# Substitutions in a nanobody directed at a DUF2384 protein

The target, a DUF2384 domain-containing protein from Pseudomonadota: MAQAQVAHSYAVVSGFVDSLQEPRTPYISPSRLSKALGVKVANLAELTGVHRNTLRNPSSERLQGRMREMIKAISAVAELTGDLQKAIYWYRNEPIADYGHRTAAELVADGEIEAVLAYIRDLENGARG

The starting nanobody (VHH): QVQLVESGGGSVQAGGSLRLSCAASGYTSRLRLMGWFRQAPGKEREGVAALITRLRMPYYADSVKGRFTVSLDNAKNTVYLQMNSLKPEDTALYYCAADTYVSLGFLSPESYLYWGQGTQVTVSA

Structure prediction before any mutation:
């Protein structure tokens, strides 16, 4: 049960990550990421916290770095929960009371990826007797 | 350590509603997963609903989707199960369960360390 569910979770996350790159390129595709999130490419500027002009250069390290942060947070939740669509919904929409009711997306756009990852890791870590 | 006390069980006619409560006490600040299970006579305990508390992310058994809703009141350390459109098949002893971290298998009893005593729900035709 747990092993089969863990294997399913890895397969779901791996498929998500693989779908976001164009073949034979090291870069995350903003158009593929925006499609996976259900947003327009223009909205990606808000979600990544970059200026709209940065979207004109998809290989920009600033944009790529922020997209990697978004993918990392979404993937961490998807792996933990076994459900990519619920992870995307949470990332975009669920206010986190501990952080002034900002969403995970807002935290990442503000440069707070490590806070988001720590919040998720806290769910995985604990003393079980 | 952690004590869980269910309440709100009772008898209701089919189509009716009940709200179960699970009050957590003790070292509750580390609770991260809370769930509802049920056991009818002659059947194995089955998962009904679960909530990853800090994500407010719910999970439901297929048999109750659209009819049951799990929610959390952090101030009271209380999780609720709102049960609507009740059917005779929902008759069971309902248990609250909790754990201090999240692992896959949210509707599996082996994912939960702490358990309540149960509250009876009886739905008559």
């Amino acid at each position: 049960m747990a092993q089969a569910q863990v294997a399913h979770s890895y397969a779901v996350v791996s498929g998500f990550v693989d779908s976001l790159q164009e073949p034979r390129t090291p870069y995350i595709s903003p158009s593929r990421l925006s499609k996976a999130l259900g947003v327009k490419v223009a909205n990606l500027a808000e979600l990544t916290g970059v200026h709209r002009n940065t979207l004109r250069n998809p290989s920009s390290e600033r944009l790529q770095g922020r997209m990697r942060e978004m993918i990392k947070a979404i993937s961490a939740v998807a792996e933990l929960t076994g459900d990519l669509q619920k992870a995307i919904y949470w990332y975009r929409n669920e206010p986190i009371a501990d952080y002034g009711h900002r969403t995970a997306a807002e935290l990442v756009a503000d440069g707070e990826i490590e806070a988001v990852l720590a919040y998720i890791r806290d769910l995985e870590n604990g003393a079980r007797g | 350590q952690v004590q869980l006390v269910e309440s709100g069980g009772g008898s209701v006619q089919a189509g009716g509603s009940l709200r179960l409560s699970c009050a957590a006490s003790g070292y509750t600040s580390r609770l991260r997963l809370m769930g509802w299970f049920r056991q009818a006579p002659g059947k194995e305990r089955e998962g009904v609903a679960a909530l990853i508390t800090r994500l407010r992310m719910p999970y439901y058994a297929d048999s109750v989707k659209g009819r049951f809703t799990v929610s959390l009141d952090n101030a009271k350390n209380t999780v609720y199960l709102q049960m609507n459109s009740l059917k005779p098949e929902d008759t069971a002893l309902y248990y609250c369960a909790a754990d201090t971290y999240v692992s896959l298998g949210f509707l599996s009893p082996e994912s939960y360390l702490y358990w309540g005593q149960g509250t009876q729900v009886t739905v008559s035709a």

Residues are numbered sequentially along each chain, without an antibody numbering scheme. The site was largely helical. The nanobody's CDR1 lay against target D122 and L123, CDR2 ran from T81, K86 and W90 to Y119 and the acidic loop residues E94 and D98, and CDR3 reached Q5, V6, L80, T81 and the C-terminal tail.

However plausible, all structures and binding effects described here were computed, not measured. Each step applied substitutions to the baseline, the best design up to that point. Substitutions always refer to the nanobody.

## R54W/Y101H/L104T

Predicted affinity decreased with R54W/Y101H/L104T. In the baseline, CDR2 residue R54 formed salt bridges with target D98 and D122, while in CDR3, Y101 lay along the target's tail and L104 against Q5, V6 and T81. The variant could not be placed reliably, so lost charge pairing and reduced nonpolar surface were only possible causes.

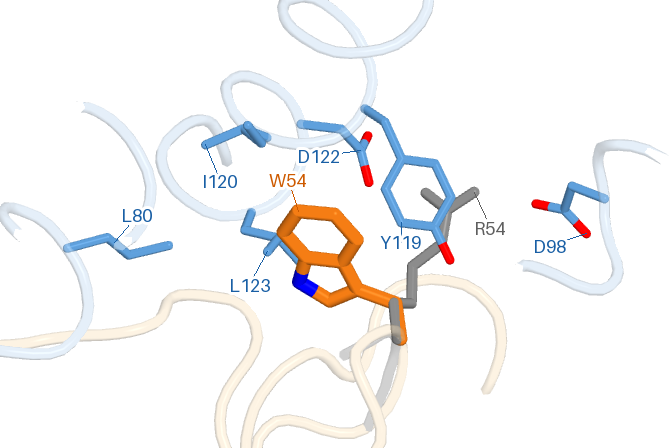
R54W near target D98, Y119 and D122, overlaid on the baseline pose (old side chain gray, new orange, target residues blue). These views use one predicted model apiece and draw its polar contacts as dashes; the discussion ignores those that don't recur across predictions.

## R30H/R54E/L55R

R30H/R54E/L55R was strongly disfavored by the calculation. Binder R30 and R54 had both paired with target D122, and L55 had rested on W90 and L123. No dependable pose emerged, but a glutamate facing carboxylates and an arginine on a hydrophobic patch were both plausible liabilities.

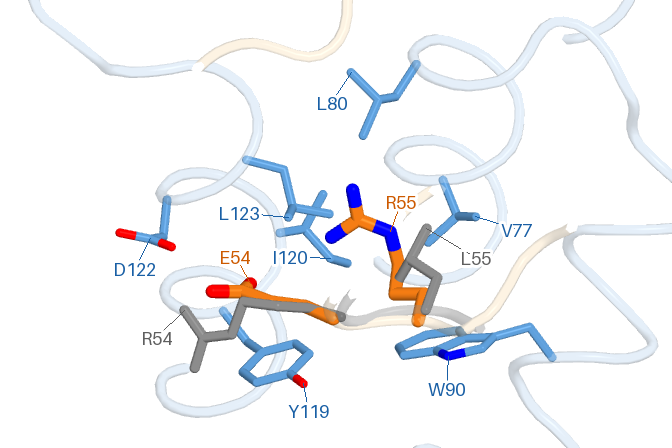
L55R and R54E overlaid on the baseline pose, with target W90, D122 and L123.

## R54K/V102I/L104V/G105S

By the model, R54K/V102I/L104V/G105S was much less likely to bind. Binder V102 had sat against target L80 and L123, and the backbone of G105 had hydrogen-bonded to Q5. These conservative changes may have crowded CDR3, although the uncertain placement left the cause open.

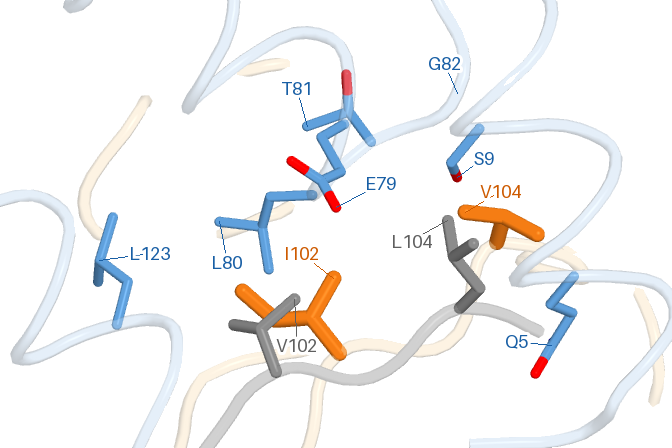
L104V and V102I beside target Q5, L80, T81 and L123.

## T100S/Y101K/L104R/S111N

The modelled interaction became much stronger with T100S/Y101K/L104R/S111N, which became the baseline. Where leucine had only packed, binder R104 hydrogen-bonded to target S9 and the backbones of Q5 and E79. S100 remained peripheral, K101 and N111 gave up their predecessors' bonds to target R128, and binder R30 lost its salt bridge to D122. The new hydrogen bonds may have outweighed these losses, but no substitution was isolated.

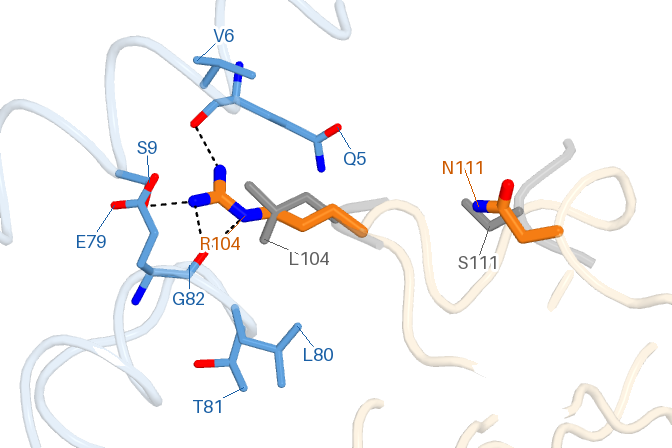
L104R and S111N, with target Q5, S9, E79 and G82.

## R30W/R54I/S100L

R30W/R54I/S100L sharply decreased predicted affinity. Binder R30 and S100 had been near target A127, and R54 had paired with D98 and lain against Y119 and L123. Isoleucine could not supply that charge, although without a trustworthy pose the added bulk near the tail was also suspect.

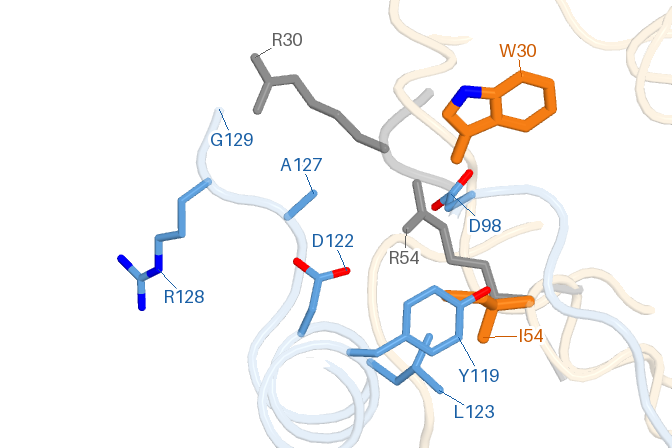
R54I and R30W superimposed on the baseline pose, near target D98, Y119 and A127.

## L55R/Y59M/R104I/F106Y

The calculation heavily disfavored L55R/Y59M/R104I/F106Y and settled on no clear pose. Binder Y59 had contacted target K86, and F106 had contacted T81. Isoleucine could not reproduce the side-chain hydrogen bonds of R104, and arginine again replaced the leucine on target W90 and L123; either might have contributed.

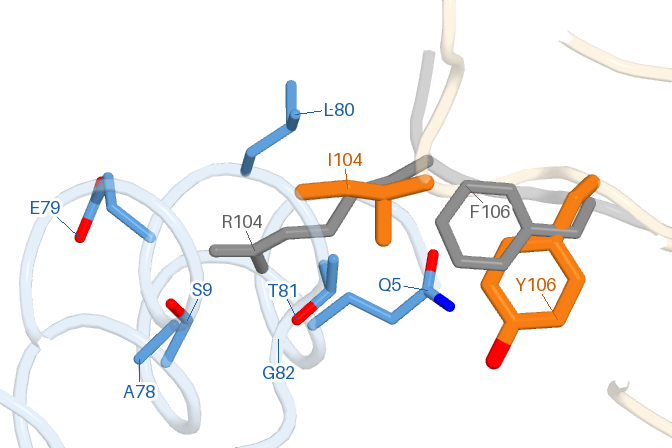
R104I and F106Y laid onto the baseline pose, near target Q5, E79 and T81.

## L55N/M57F/R104F

With L55N/M57F/R104F, the modelled interaction became far weaker. Binder L55 and M57 had together covered target W90, with M57 also reaching T81 and K86. The new geometry was unresolved, but polar asparagine and rigid phenylalanine may have suited this surface poorly, and F104 had no side-chain hydrogen-bond donor.

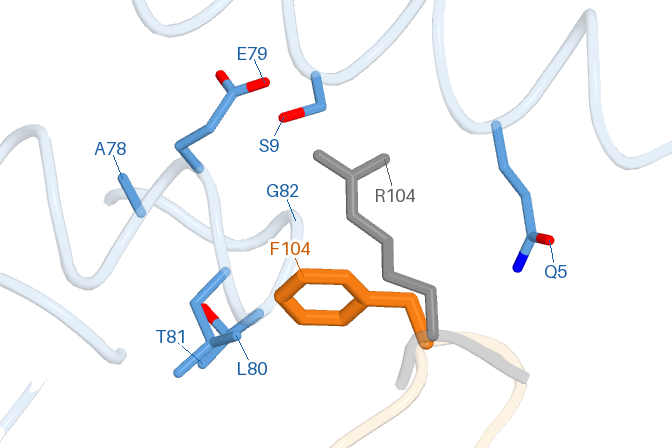
R104F overlaid on the baseline pose, with target Q5, S9 and E79.

## R56K/Y59L/R104L/F106N

Predicted affinity was essentially unchanged by R56K/Y59L/R104L/F106N, and the baseline was kept. Binder K56 preserved the salt bridge to target E94, and L59 still leaned on K86. L104 exchanged hydrogen bonds for packing against Q5, V6 and S9, while N106 bonded to the backbone of L80, perhaps in compensation. Arginine at 104 was thus dispensable in this combination.

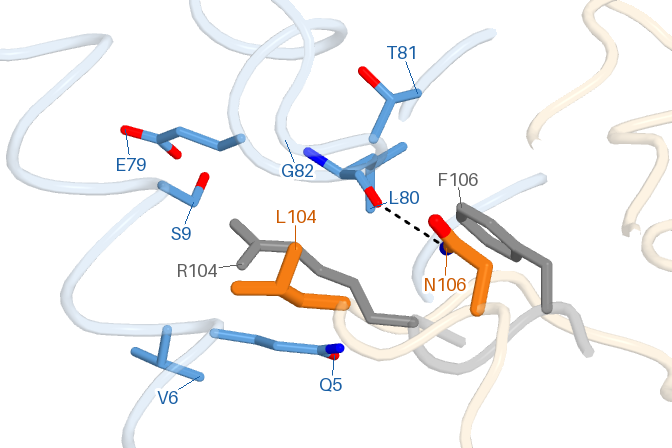
R104L and F106N beside target Q5, V6, L80 and T81.

## L55Y/R104H

L55Y/R104H left the nanobody far less likely to bind, by the model, and its position was uncertain. Tyrosine may have been too large for the leucine's place against target W90 and L123, or histidine too short to bridge Q5, S9 and E79.

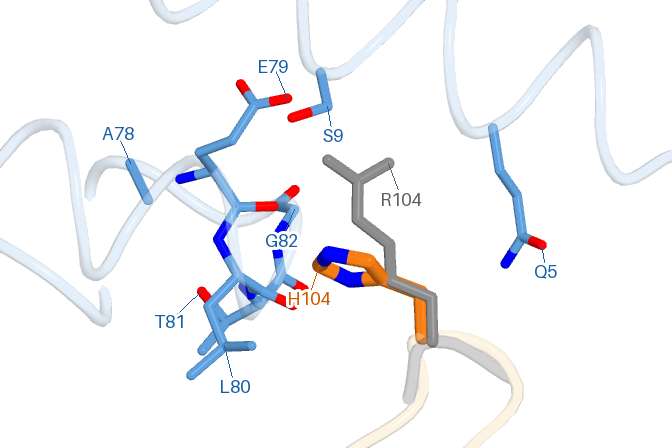
R104H superimposed on the baseline pose, near target Q5, S9 and E79.

## R32K/R56S/M57G

A large decrease in predicted affinity followed R32K/R56S/M57G. Binder R32 had paired with target D122, and R56 with E94. Serine removed the latter charge, and glycine removed the side chain spanning T81, K86 and W90. These truncations offered a reasonable explanation, though no reliable structure supported it.

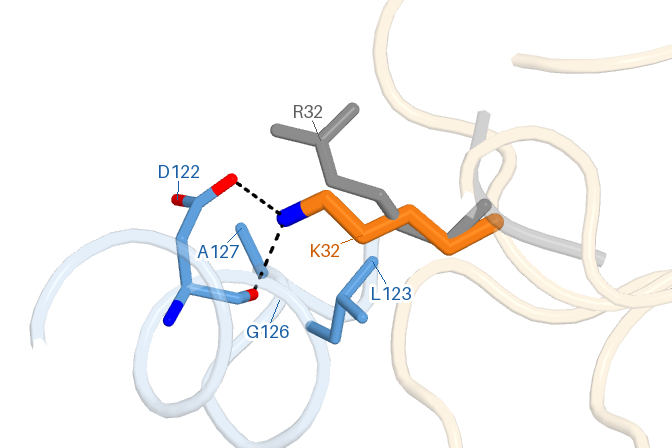
R32K near target D122 and L123.

## R104P/F106Q

R104P/F106Q was favored by the calculation and carried forward. Binder P104 packed against target Q5, V6, S9 and L80 in place of the arginine's hydrogen bonds. Q106 kept contact with T81 and added a hydrogen bond to its backbone, and binder I52 also met T81. Proline may have stiffened CDR3 while glutamine satisfied an exposed backbone group, but their contributions were not separated.

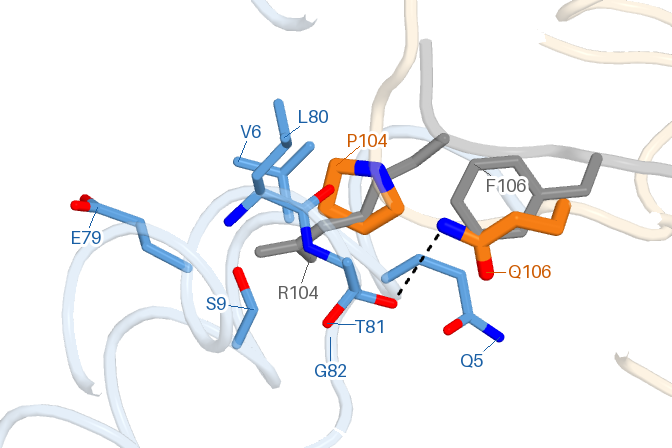
R104P and F106Q, with target Q5, V6, L80 and T81.

## P58Y/Y59K/S103D

The modelled interaction weakened greatly with P58Y/Y59K/S103D. Binder Y58 kept the backbone hydrogen bond to target K86, K59 traded packing on K86 for a bond to the T81 backbone, and D103 only grazed L80. Elsewhere, binder M57 lost contact with W90 and Q106 shifted its bond from T81 to L80. Removing the proline or placing lysine near K86 may have displaced CDR2.

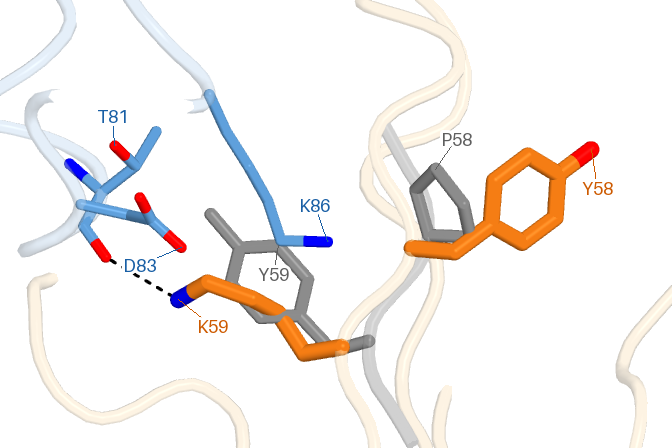
Y59K and P58Y beside target T81, D83 and K86.

## R54K/R56K/S100T

R54K/R56K/S100T was about as likely to bind as the baseline, by the model, and was not adopted. Binder K54 retained the contacts with target Y119, D122 and L123 but not D98, K56 still paired with E94, and T100 stayed marginal. Lysine therefore appeared adequate at 54 and 56, suggesting that the earlier loss with R54K arose from the accompanying CDR3 changes.

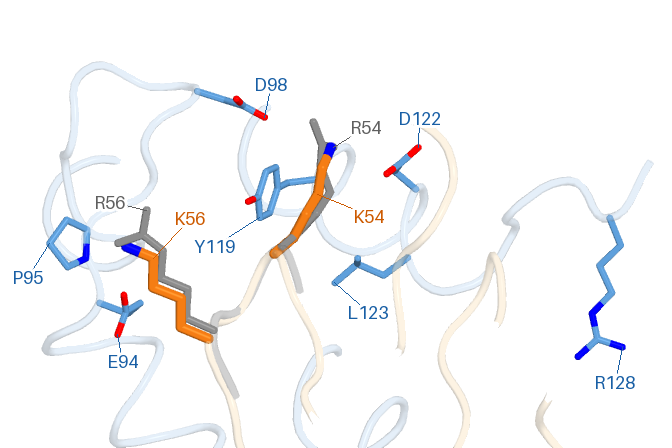
R54K and R56K, with target E94, D98, Y119 and D122.

## P58G/S108D/E110D

Predicted affinity decreased for P58G/S108D/E110D. Binder G58 kept the backbone bond to target K86, and D108 merely brushed the target's N terminus. The shorter D110 lost contact with A2, and binder R54 lost its salt bridge to D122. These modest changes did not clearly explain the result; glycine may have loosened CDR2.

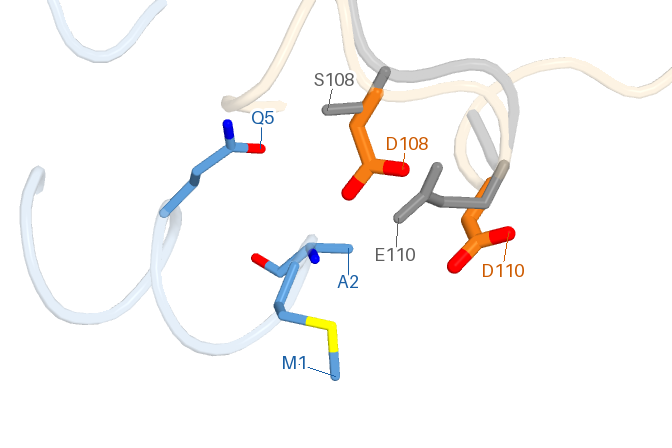
S108D and E110D near target M1, A2 and Q5.

## R30Q/S100L/V102P/P104K

The calculation strongly disfavored R30Q/S100L/V102P/P104K. Binder P102 still touched target L80 and L123, but the backbone hydrogen bond to L123 disappeared, consistent with proline's lack of an amide hydrogen. K104 left Q5, V6, S9 and L80 for G82. Contact with A127 passed from binder position 30 to L100, which apparently did not offset the looser anchoring of CDR3.

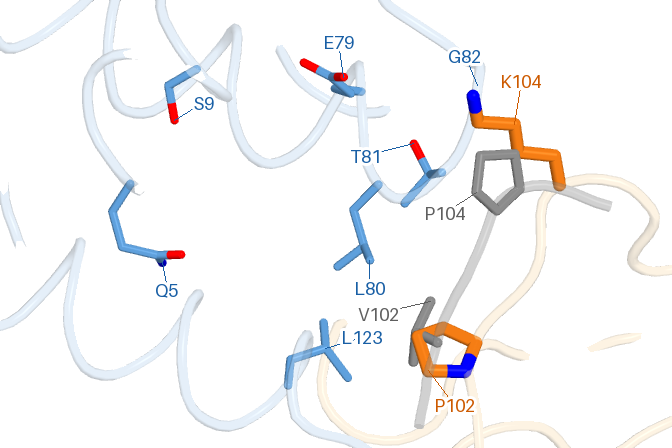
P104K and V102P, with target Q5, L80, G82 and L123.

## R30K/R32L/Y59L

R30K/R32L/Y59L increased predicted affinity and became the baseline. In CDR1, L32 gave up the salt bridge to target D122 and packed against L123 and G126, while K30 stayed on A127. Binder L59 remained on K86, and Q106 gained a bond to the L80 backbone. Although binder R54 also lost D122, and I52 and P104 lost some packing, nonpolar cover of L123 may have been worth more.

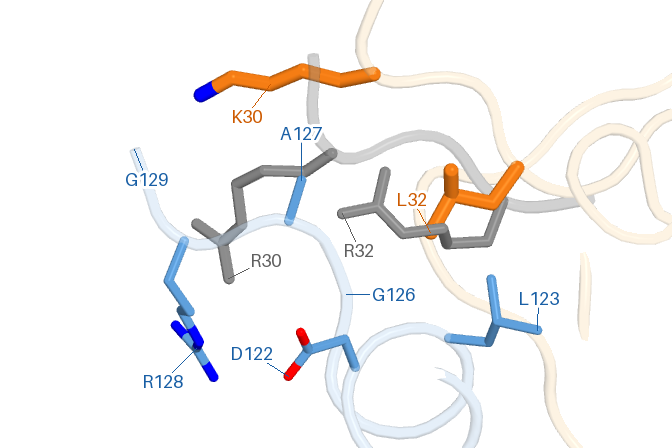
R32L and R30K near target D122, L123, G126 and A127.

## L32F/R54T

The modelled interaction became weaker with L32F/R54T. Binder F32 extended its packing to target A127, but T54, while keeping the backbone bond to Y119, no longer reached L123. Binder L59 also lost contact with K86. The short threonine or the bulkier ring could have been responsible.

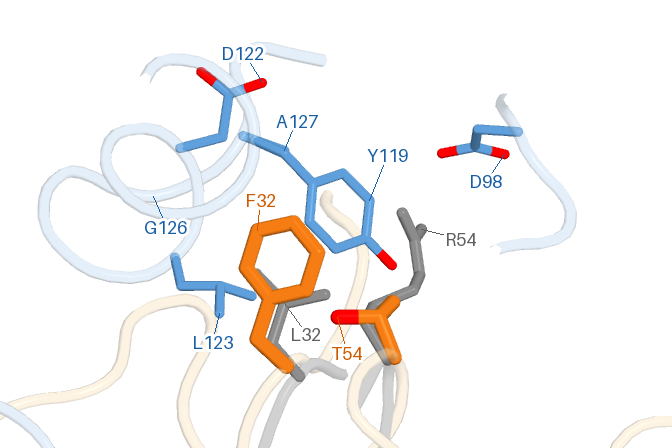
L32F and R54T beside target Y119, L123, G126 and A127.

## The final design and the target's preferences

The best design was the baseline reached with R30K/R32L/Y59L. Relative to the start, it carried R30K/R32L/Y59L/T100S/Y101K/L104P/F106Q/S111N and had much higher predicted affinity, with a confidently modelled interface.

Its sequence: QVQLVESGGGSVQAGGSLRLSCAASGYTSKLLLMGWFRQAPGKEREGVAALITRLRMPLYADSVKGRFTVSLDNAKNTVYLQMNSLKPEDTALYYCAADSKVSPGQLSPENYLYWGQGTQVTVSA

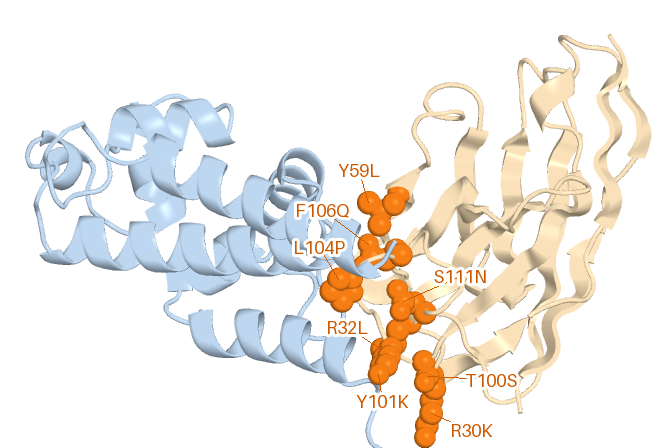
The final complex, with the target pale blue, the nanobody pale orange and side chains differing from the start as orange spheres.

Because substitutions were always combined, preferences at single positions remained inferences. The predictions favored nonpolar cover of target L80, W90 and L123 by binder L32, L55, M57 and V102, with position 102 able to donate a backbone hydrogen bond. They favored a long basic residue, arginine or lysine, at 54 beside Y119 and L123 and at 56 opposite E94, whereas salt bridges to D122 were dispensable. Near K86, they favored proline at 58 and leucine or tyrosine at 59. In CDR3, proline at 104 did best when paired with glutamine at 106, which could bond to the backbone of L80 or T81; arginine and leucine at 104 were also accommodated.

The calculation disfavored every combination that replaced L55, M57, P58 or V102, or removed the positive charge at 54 or 56, and these were the changes to avoid.